Mutating an antibody Fv against a bacteriophage protein

The starting design was an antibody Fv directed at a bacteriophage protein. Its heavy chain (HC) and light chain (LC) are numbered sequentially, not by an antibody numbering scheme.

Starting design: VH: QVQLQQSGPRLVRPSQTLSLTCAISGDKATPSQYFWSWIRQSPSRGLEWLGRTHLKKPGLNDYAVSVKSRITVNPDTSRNQFTLQLNSVTPEDTALYYCARDFVTAEYLVLHFDYWGQGTLVTVSS VL: QSALTQPASVSGSPGQSITISCTGTSSVLGYWNAVSWYQQHPDKAPKVLLYEVSKRPSGVSSRFSGSKSGNTASLTISGLQAEDQADYHCSSDTINNQYVFGGGTKLTVL

Target: MRKNRRFTVEDLKEYSISKGYVLEFHRYKKVFTLRKAENPASWSWVYFPHTEDKLVELVDDLTYEGWLIAIDKTITEISEPDKINL

Computed backbone of the complex, before any changes:
């Protein structure tokens, strides 16, 4: 029996594309990534929005609102990377 | 360009803890696509990957099954370095130890080691 | 011992092409393009030659090429040169989040 979900993975992909990013699921590693559509080398893992120690493994791990926060946070991380001390 | 400089003792007694440090320098950001690994090399076993860490996301650590019960790899983001601790060593742990940067590609999330430290020969002996 | 099997040694003459094989199981090598190749000269750290089967980092000669068929990956060195004499290691980033190396192949240039 499928869970009654108010959103789909396609909704998440559409939101990501509207920001210029591609959301992908990697079935062997069981993780989600976001990458810039025009620069695939610019990407990051998708984490739970309230902790950076745990990767999202399932669509059902988050509510729709939680997913939007996670996507937006990941986009910020890609756009503003940390620096190595010189 | 990234440089990896290793340090640590070269002689360790059996049953003690082997500890090595890898200092990272260079003009690159630490994006999510870089991990930091320890690898060792011996004549009998060749190259062996031991484990990896992420400087900012320590929940992403992975360890080789063969050493998982004895190993810790710790990031130190404030000093741009990471460490290896291998507990309860035996002469079988004698090897040339390397630190390396893991680069992950977006397409398949496949790791490869694009920068290596200079190597530290560690002897485990009484 | 090693989850990836390489020949212990290969040899060739300057100008020839040689191929080094690397064989594993489906879970180690077969399911995806996770193979890398490393060159190691004596007393030096390994240096990556190829990743994702056949991709070359910037600065690596096009004489080095790679392929994979089923559970066997291959490194081919064309136009063999004296400086190619080294140890060559294959590796795989497996689907179980384990990274494995082959036993290594010593290339001698005669």

All structures and outcomes here came from computational prediction, with no assay behind them.

The Fv sat against a target strand carrying W43, S44 and W45. HC S32 hydrogen-bonded along this strand, while HC Q33, F35, V104, A106 and L109 lay against the tryptophans. In CDR-H2, HC K56 formed a salt bridge with target D82, and HC K57 did so with target E52 and E77. LC W32, D93, I95 and N97 gathered around the target loop bearing Y28 and K29. Each design was built on, and compared with, the best one so far, called the template.

1. HC K57H replaced a lysine that lay against target Y47 and formed salt bridges with E52 and E77. Predicted binding was greatly improved, and this design became the template. The histidine still touched target Y47 and E52, and it hydrogen-bonded to Y47, E77 and the E52 backbone. Next door, HC K56 took up a salt bridge with target E77. A compact polar ring probably suited this aromatic and acidic patch better than a long, flexible cation.

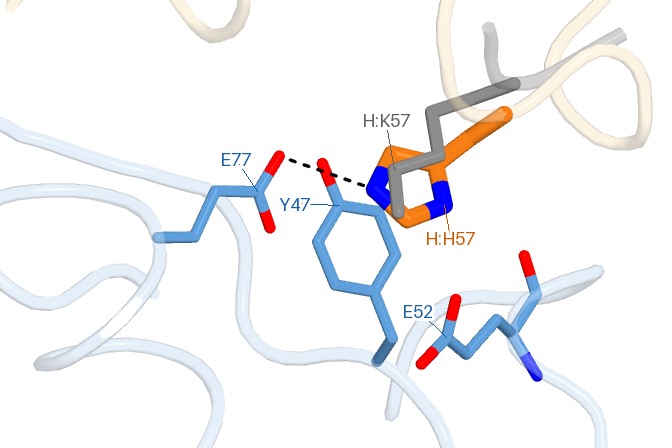
HC K57H with target Y47, E52 and E77, showing the old side chain in gray, the new one in orange and target residues in blue. The close-ups each come from a single predicted structure, whose polar contacts are dashed; a bond that most other predictions lack is treated as absent in the text.

2. HC Q33L changed a glutamine that hydrogen-bonded to the backbone of target A41 and rested on W43. Predicted affinity was much lower. The complex could not be modelled reliably, so the new contacts were unknown. Leucine may have given up the hydrogen bond without offering a broad enough surface in return.

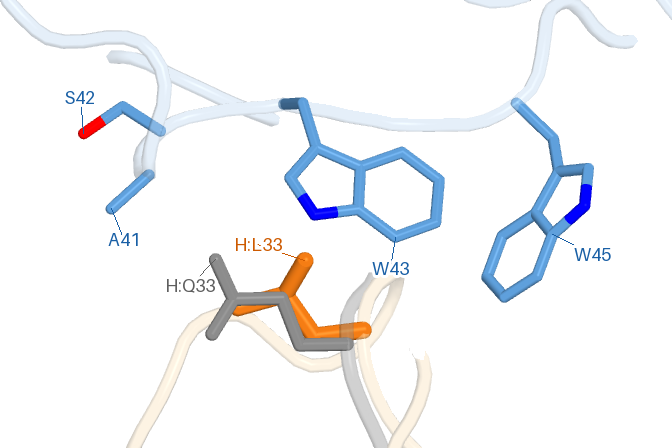
HC Q33L with target A41, S42, W43 and W45.

3. HC K56Y exchanged a lysine that touched target D82 and paired with E77. Predicted binding was essentially unchanged, and the template kept its lysine. The tyrosine leaned on target I84 and hydrogen-bonded to N85, while HC S32 gained a hydrogen bond to target E77. These contacts plausibly offset the lost salt bridge.

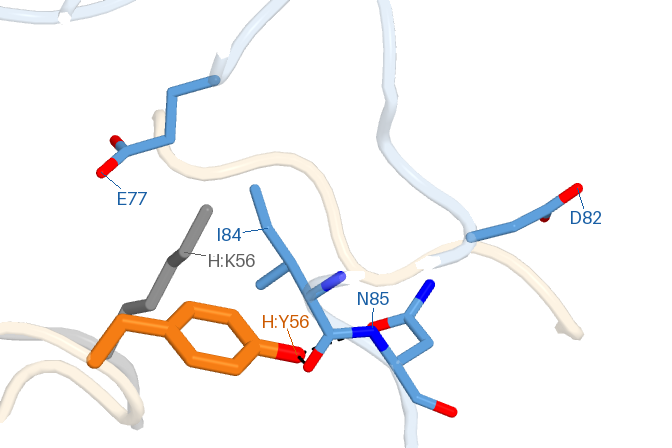
HC K56Y with target E77, D82, I84 and N85.

4. HC L55F enlarged a CDR-H2 leucine that had no consistent contact with the target. The mutation was predicted to weaken binding and was dropped. Phenylalanine found no lasting partner either, and HC H57 lost its hydrogen bond to the target E52 backbone. The loop may have shifted, although the contacts gave no clear cause.

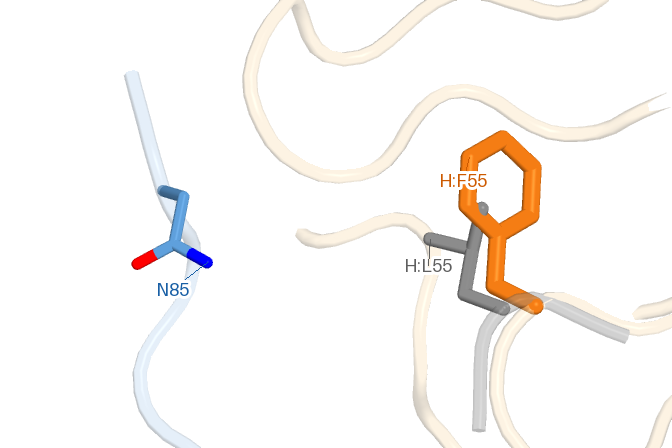
HC L55F with target N85.

5. HC G59Y put a large ring on a CDR-H2 glycine that only grazed target D53. Predicted binding was sharply reduced, and no dependable structure emerged. Glycine fits tight spaces and adopts backbone angles that other residues resist, and either property could have mattered here.

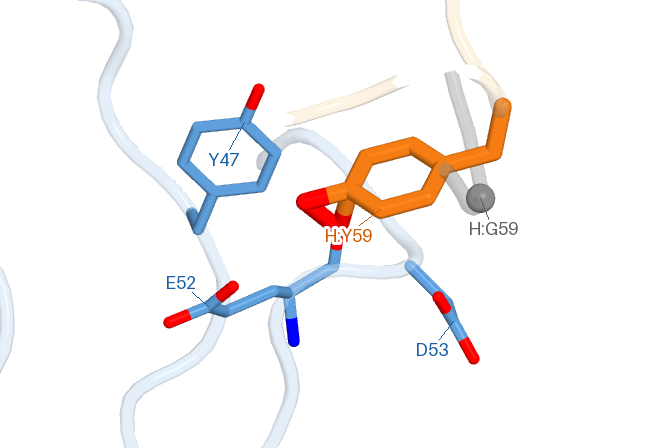
HC G59Y with target Y47, E52 and D53.

6. HC K28L/G59D altered a CDR-H1 lysine with no stable target contact, along with the glycine beside target D53. This design had far lower predicted affinity. HC L28 reached target I84 and HC D59 only brushed target D53, while HC H57 lost its hydrogen bond to target E77. Placing an acid near an acid, or simply losing the glycine, may have disturbed CDR-H2. That would agree with design 5, though neither mutation was tested alone.

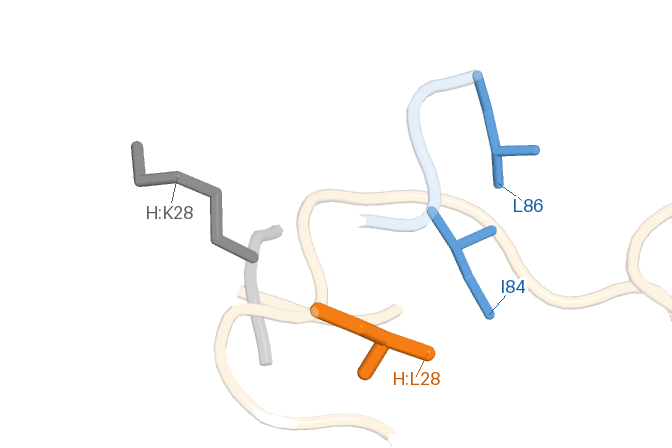
HC K28L with target I84 and L86.

7. HC P31A/LC W32Y replaced a CDR-H1 proline that skimmed target E77, D82 and N85, and a CDR-L1 tryptophan that rested on target Y28. Predicted binding stayed about level, and neither mutation was kept. The alanine had no regular contact, while the tyrosine still met target Y28, suggesting that a smaller aromatic ring could do the same job.

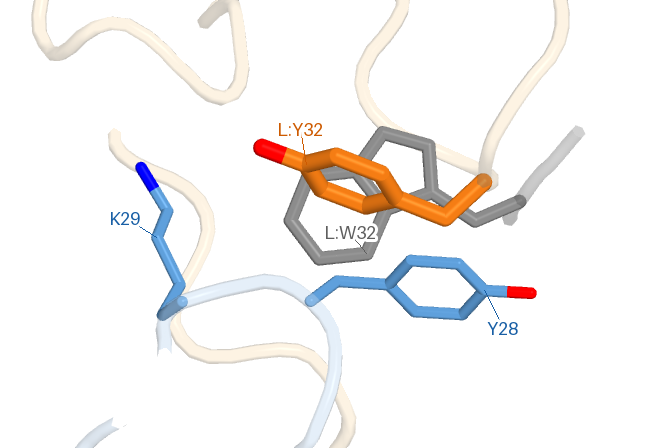
LC W32Y with target Y28 and K29.

8. HC P31V/H57L changed that same lightly engaged proline and the histidine that hydrogen-bonded to target Y47, E52 and E77. The pair was predicted to weaken binding severely. The modelled complex was too uncertain to read. Leucine's lack of side-chain hydrogen bonds was a likely cause, but this design could not separate it from an effect of the valine.

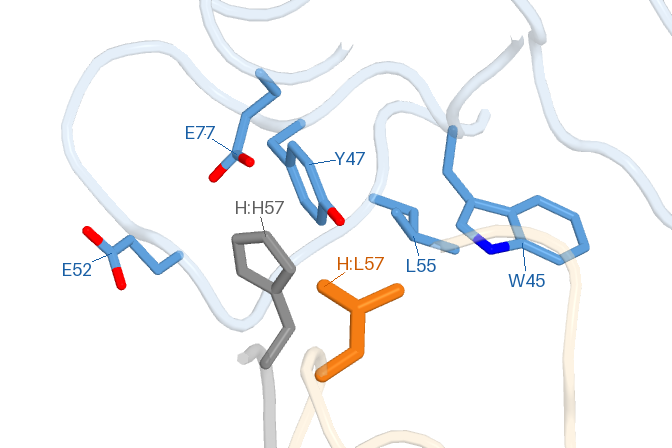
HC H57L with target W45, Y47, E52, L55 and E77.

9. LC N97E placed an acid in CDR-L3, where asparagine made marginal contact with target K29. Predicted affinity fell steeply. The glutamate formed no salt bridge with that lysine, nor any other persistent contact, so the contacts did not explain the size of the loss. A nearby opposite charge was no guarantee of pairing.

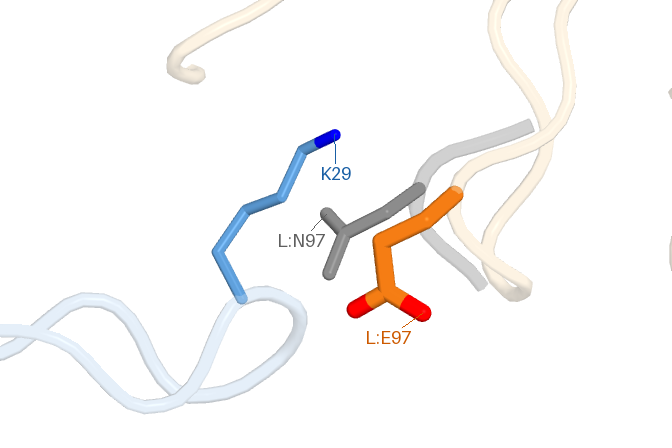
LC N97E with target K29.

10. HC H57L, this time alone, removed the ring that bonded to target Y47, E77 and the E52 backbone. Predicted binding was greatly reduced. Leucine settled against target W45 and Y47 without hydrogen bonds, and HC S32 lost its backbone bond to target W45. Hydrophobic contact apparently could not replace polar bonding here, and this mutation could have accounted for design 8 by itself.

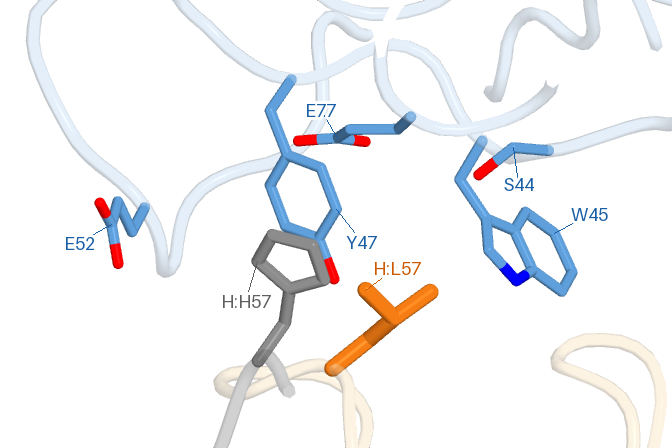
HC H57L with target S44, W45, Y47, E52 and E77.

11. HC Y108E swapped a CDR-H3 tyrosine that just reached target K29. There was little change in predicted affinity, and the template stood. The glutamate made no sustained contact, although HC L60 now touched target Y47 and D53. Tolerance of so different a side chain suggested that HC position 108 contributed little to the interface.

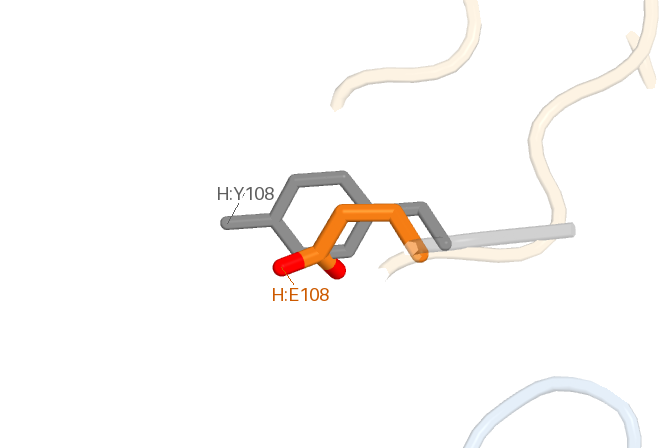
HC Y108E, with no target residue near enough to be drawn.

12. HC Q33K put a positive charge in place of the glutamine that met the target A41 backbone and W43. It was predicted to weaken binding greatly. Lysine kept both the hydrogen bond and the packing, so the contacts alone gave no explanation. One possibility was the cost of partly shielding a charge from water without an acidic partner.

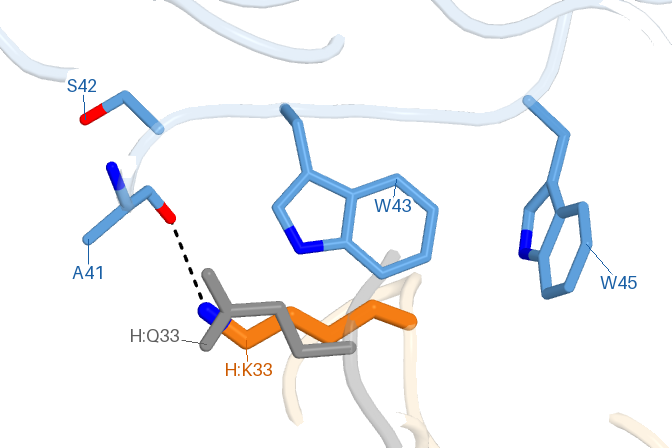
HC Q33K with target A41, S42, W43 and W45.

13. HC Q33W/A106I enlarged that glutamine and a CDR-H3 alanine, both of which touched target W43. Predicted affinity was higher, and both mutations joined HC K57H in the template. The tryptophan spread over target A41, S42 and W43, and the isoleucine reached target R35 as well as W43. HC K28 and T30 gained hydrogen bonds to the target backbone at I84 and D82, while HC S32 and L109 lost contacts with target W45. Fuller nonpolar coverage around target W43 probably helped, but neither mutation could be credited alone.

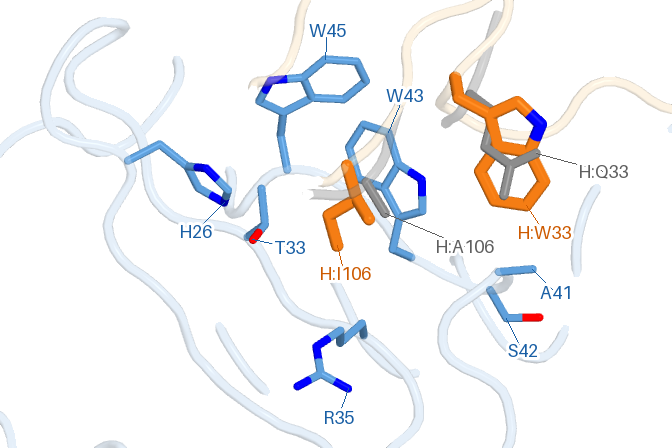
HC Q33W/A106I with target R35, A41, S42, W43 and nearby residues.

14. HC L55W replaced a leucine that, in the new template, lay against target I84. Predicted binding was effectively unchanged, so the leucine stayed. Tryptophan held no contact of its own; HC K56 lost its salt bridge to target E77, and HC L60 gained contact with target Y47. As in design 4, a larger ring seemed to find nothing to engage.

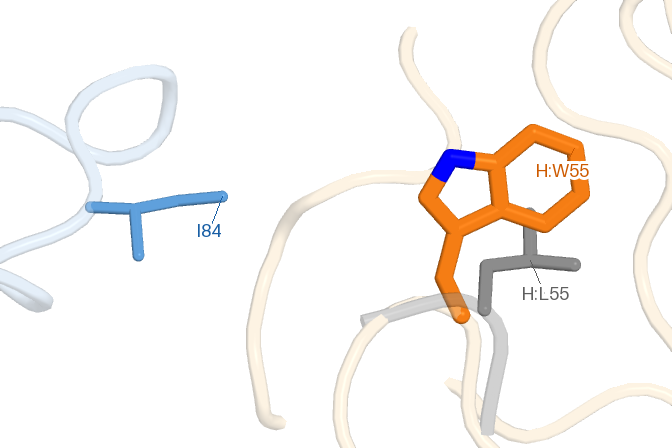
HC L55W with target I84.

15. HC L109D/LC W32E introduced acids in place of a CDR-H3 leucine nestled among target H26, K29, T33 and W43, and a tryptophan resting on target K29. The result was a much lower predicted affinity, with no trustworthy binding arrangement. The loss of nonpolar surface probably outweighed any attraction to target K29, though each mutation's share was unknown.

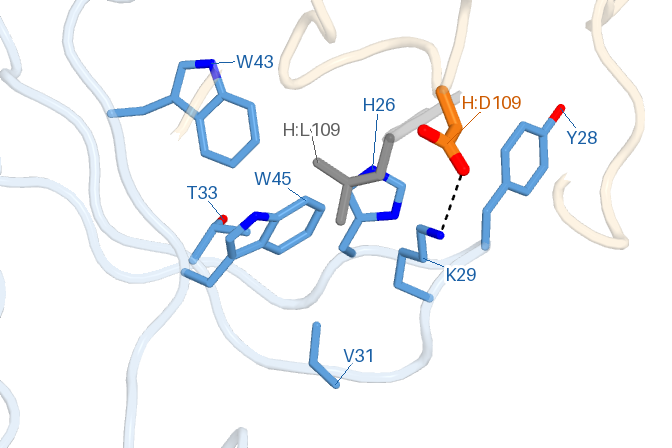
HC L109D with target H26, K29, T33, W43 and nearby residues.

16. HC Y108N/L109A shrank both the tyrosine at the edge of target K29 and the leucine among target H26, K29, T33 and W43. Predicted binding was heavily reduced, and the Fv could not be placed with confidence. Since HC position 108 had tolerated glutamate, the gap left by shortening the leucine was the likelier cause, although it was not isolated.

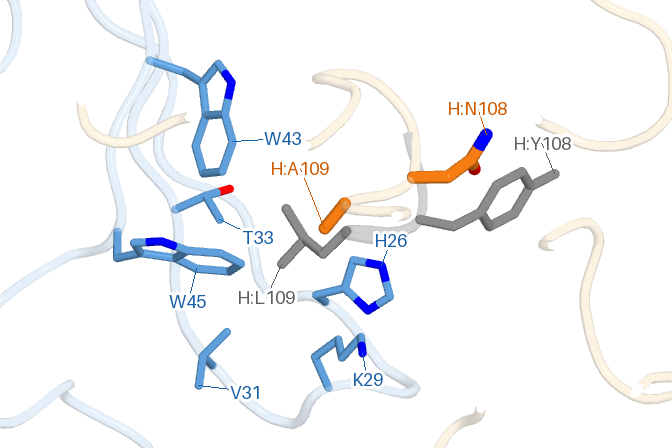
HC Y108N/L109A with target H26, K29, V31, T33, W43 and W45.

17. HC L111Y changed a CDR-H3 leucine that had no regular contact with the target. The mutation was predicted to strengthen binding and was carried forward. The tyrosine itself only brushed target W45. Elsewhere, HC H57 gained a hydrogen bond to target D53, and CDR-H1 traded its bonds to the target backbone at D82 and I84 for bonding at P81. The benefit may therefore have been indirect, arising from a change in how the loops were seated.

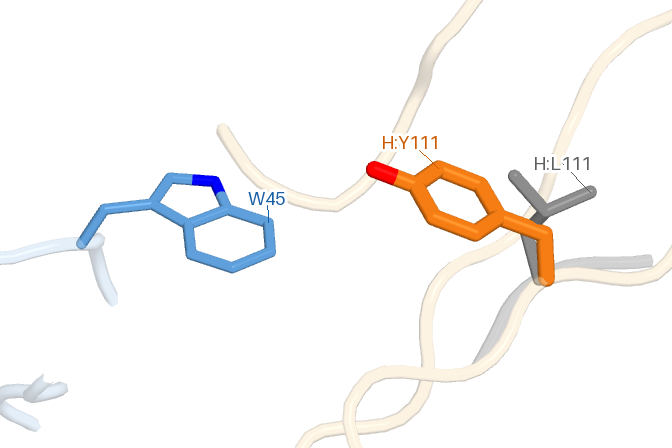
HC L111Y with target W45.

The best design overall was design 17, carrying HC Q33W/K57H/A106I/L111Y with an unchanged LC. Its interface was modelled with confidence, and its predicted affinity was far higher than that of the starting design.

Final design: VH: QVQLQQSGPRLVRPSQTLSLTCAISGDKATPSWYFWSWIRQSPSRGLEWLGRTHLKHPGLNDYAVSVKSRITVNPDTSRNQFTLQLNSVTPEDTALYYCARDFVTIEYLVYHFDYWGQGTLVTVSS VL: QSALTQPASVSGSPGQSITISCTGTSSVLGYWNAVSWYQQHPDKAPKVLLYEVSKRPSGVSSRFSGSKSGNTASLTISGLQAEDQADYHCSSDTINNQYVFGGGTKLTVL

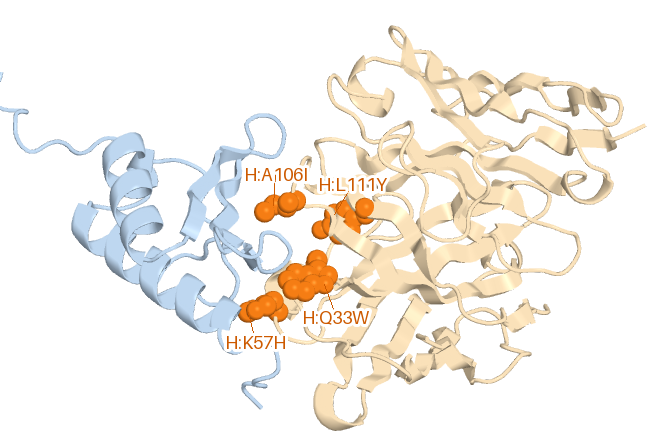
The final complex, with the target in pale blue, the binder in pale orange and the side chains that differ from the start as orange spheres.

For this target, the predictions favored broad nonpolar coverage around W43 and W45. HC W33 and I106, introduced together, supplied it alongside HC F35, V104 and L109, while HC S32 hydrogen-bonded to the strand. At the patch formed by target Y47, D53 and E77, they favored a hydrogen-bonding histidine at HC 57, with glycine retained at HC 59. Tyrosine was preferred to leucine at HC 111 despite little direct contact. Target Y28 and K29 were met by an aromatic ring at LC 32, and K29 also by the acid of LC D93.

The predictions disfavored leucine or lysine at HC 33, leucine at HC 57, phenylalanine at HC 55 and glutamate at LC 97, as well as every design that replaced HC G59 or L109. HC 56 and 108 each tolerated a very different side chain, but no design that added an acid near target K29 improved predicted binding.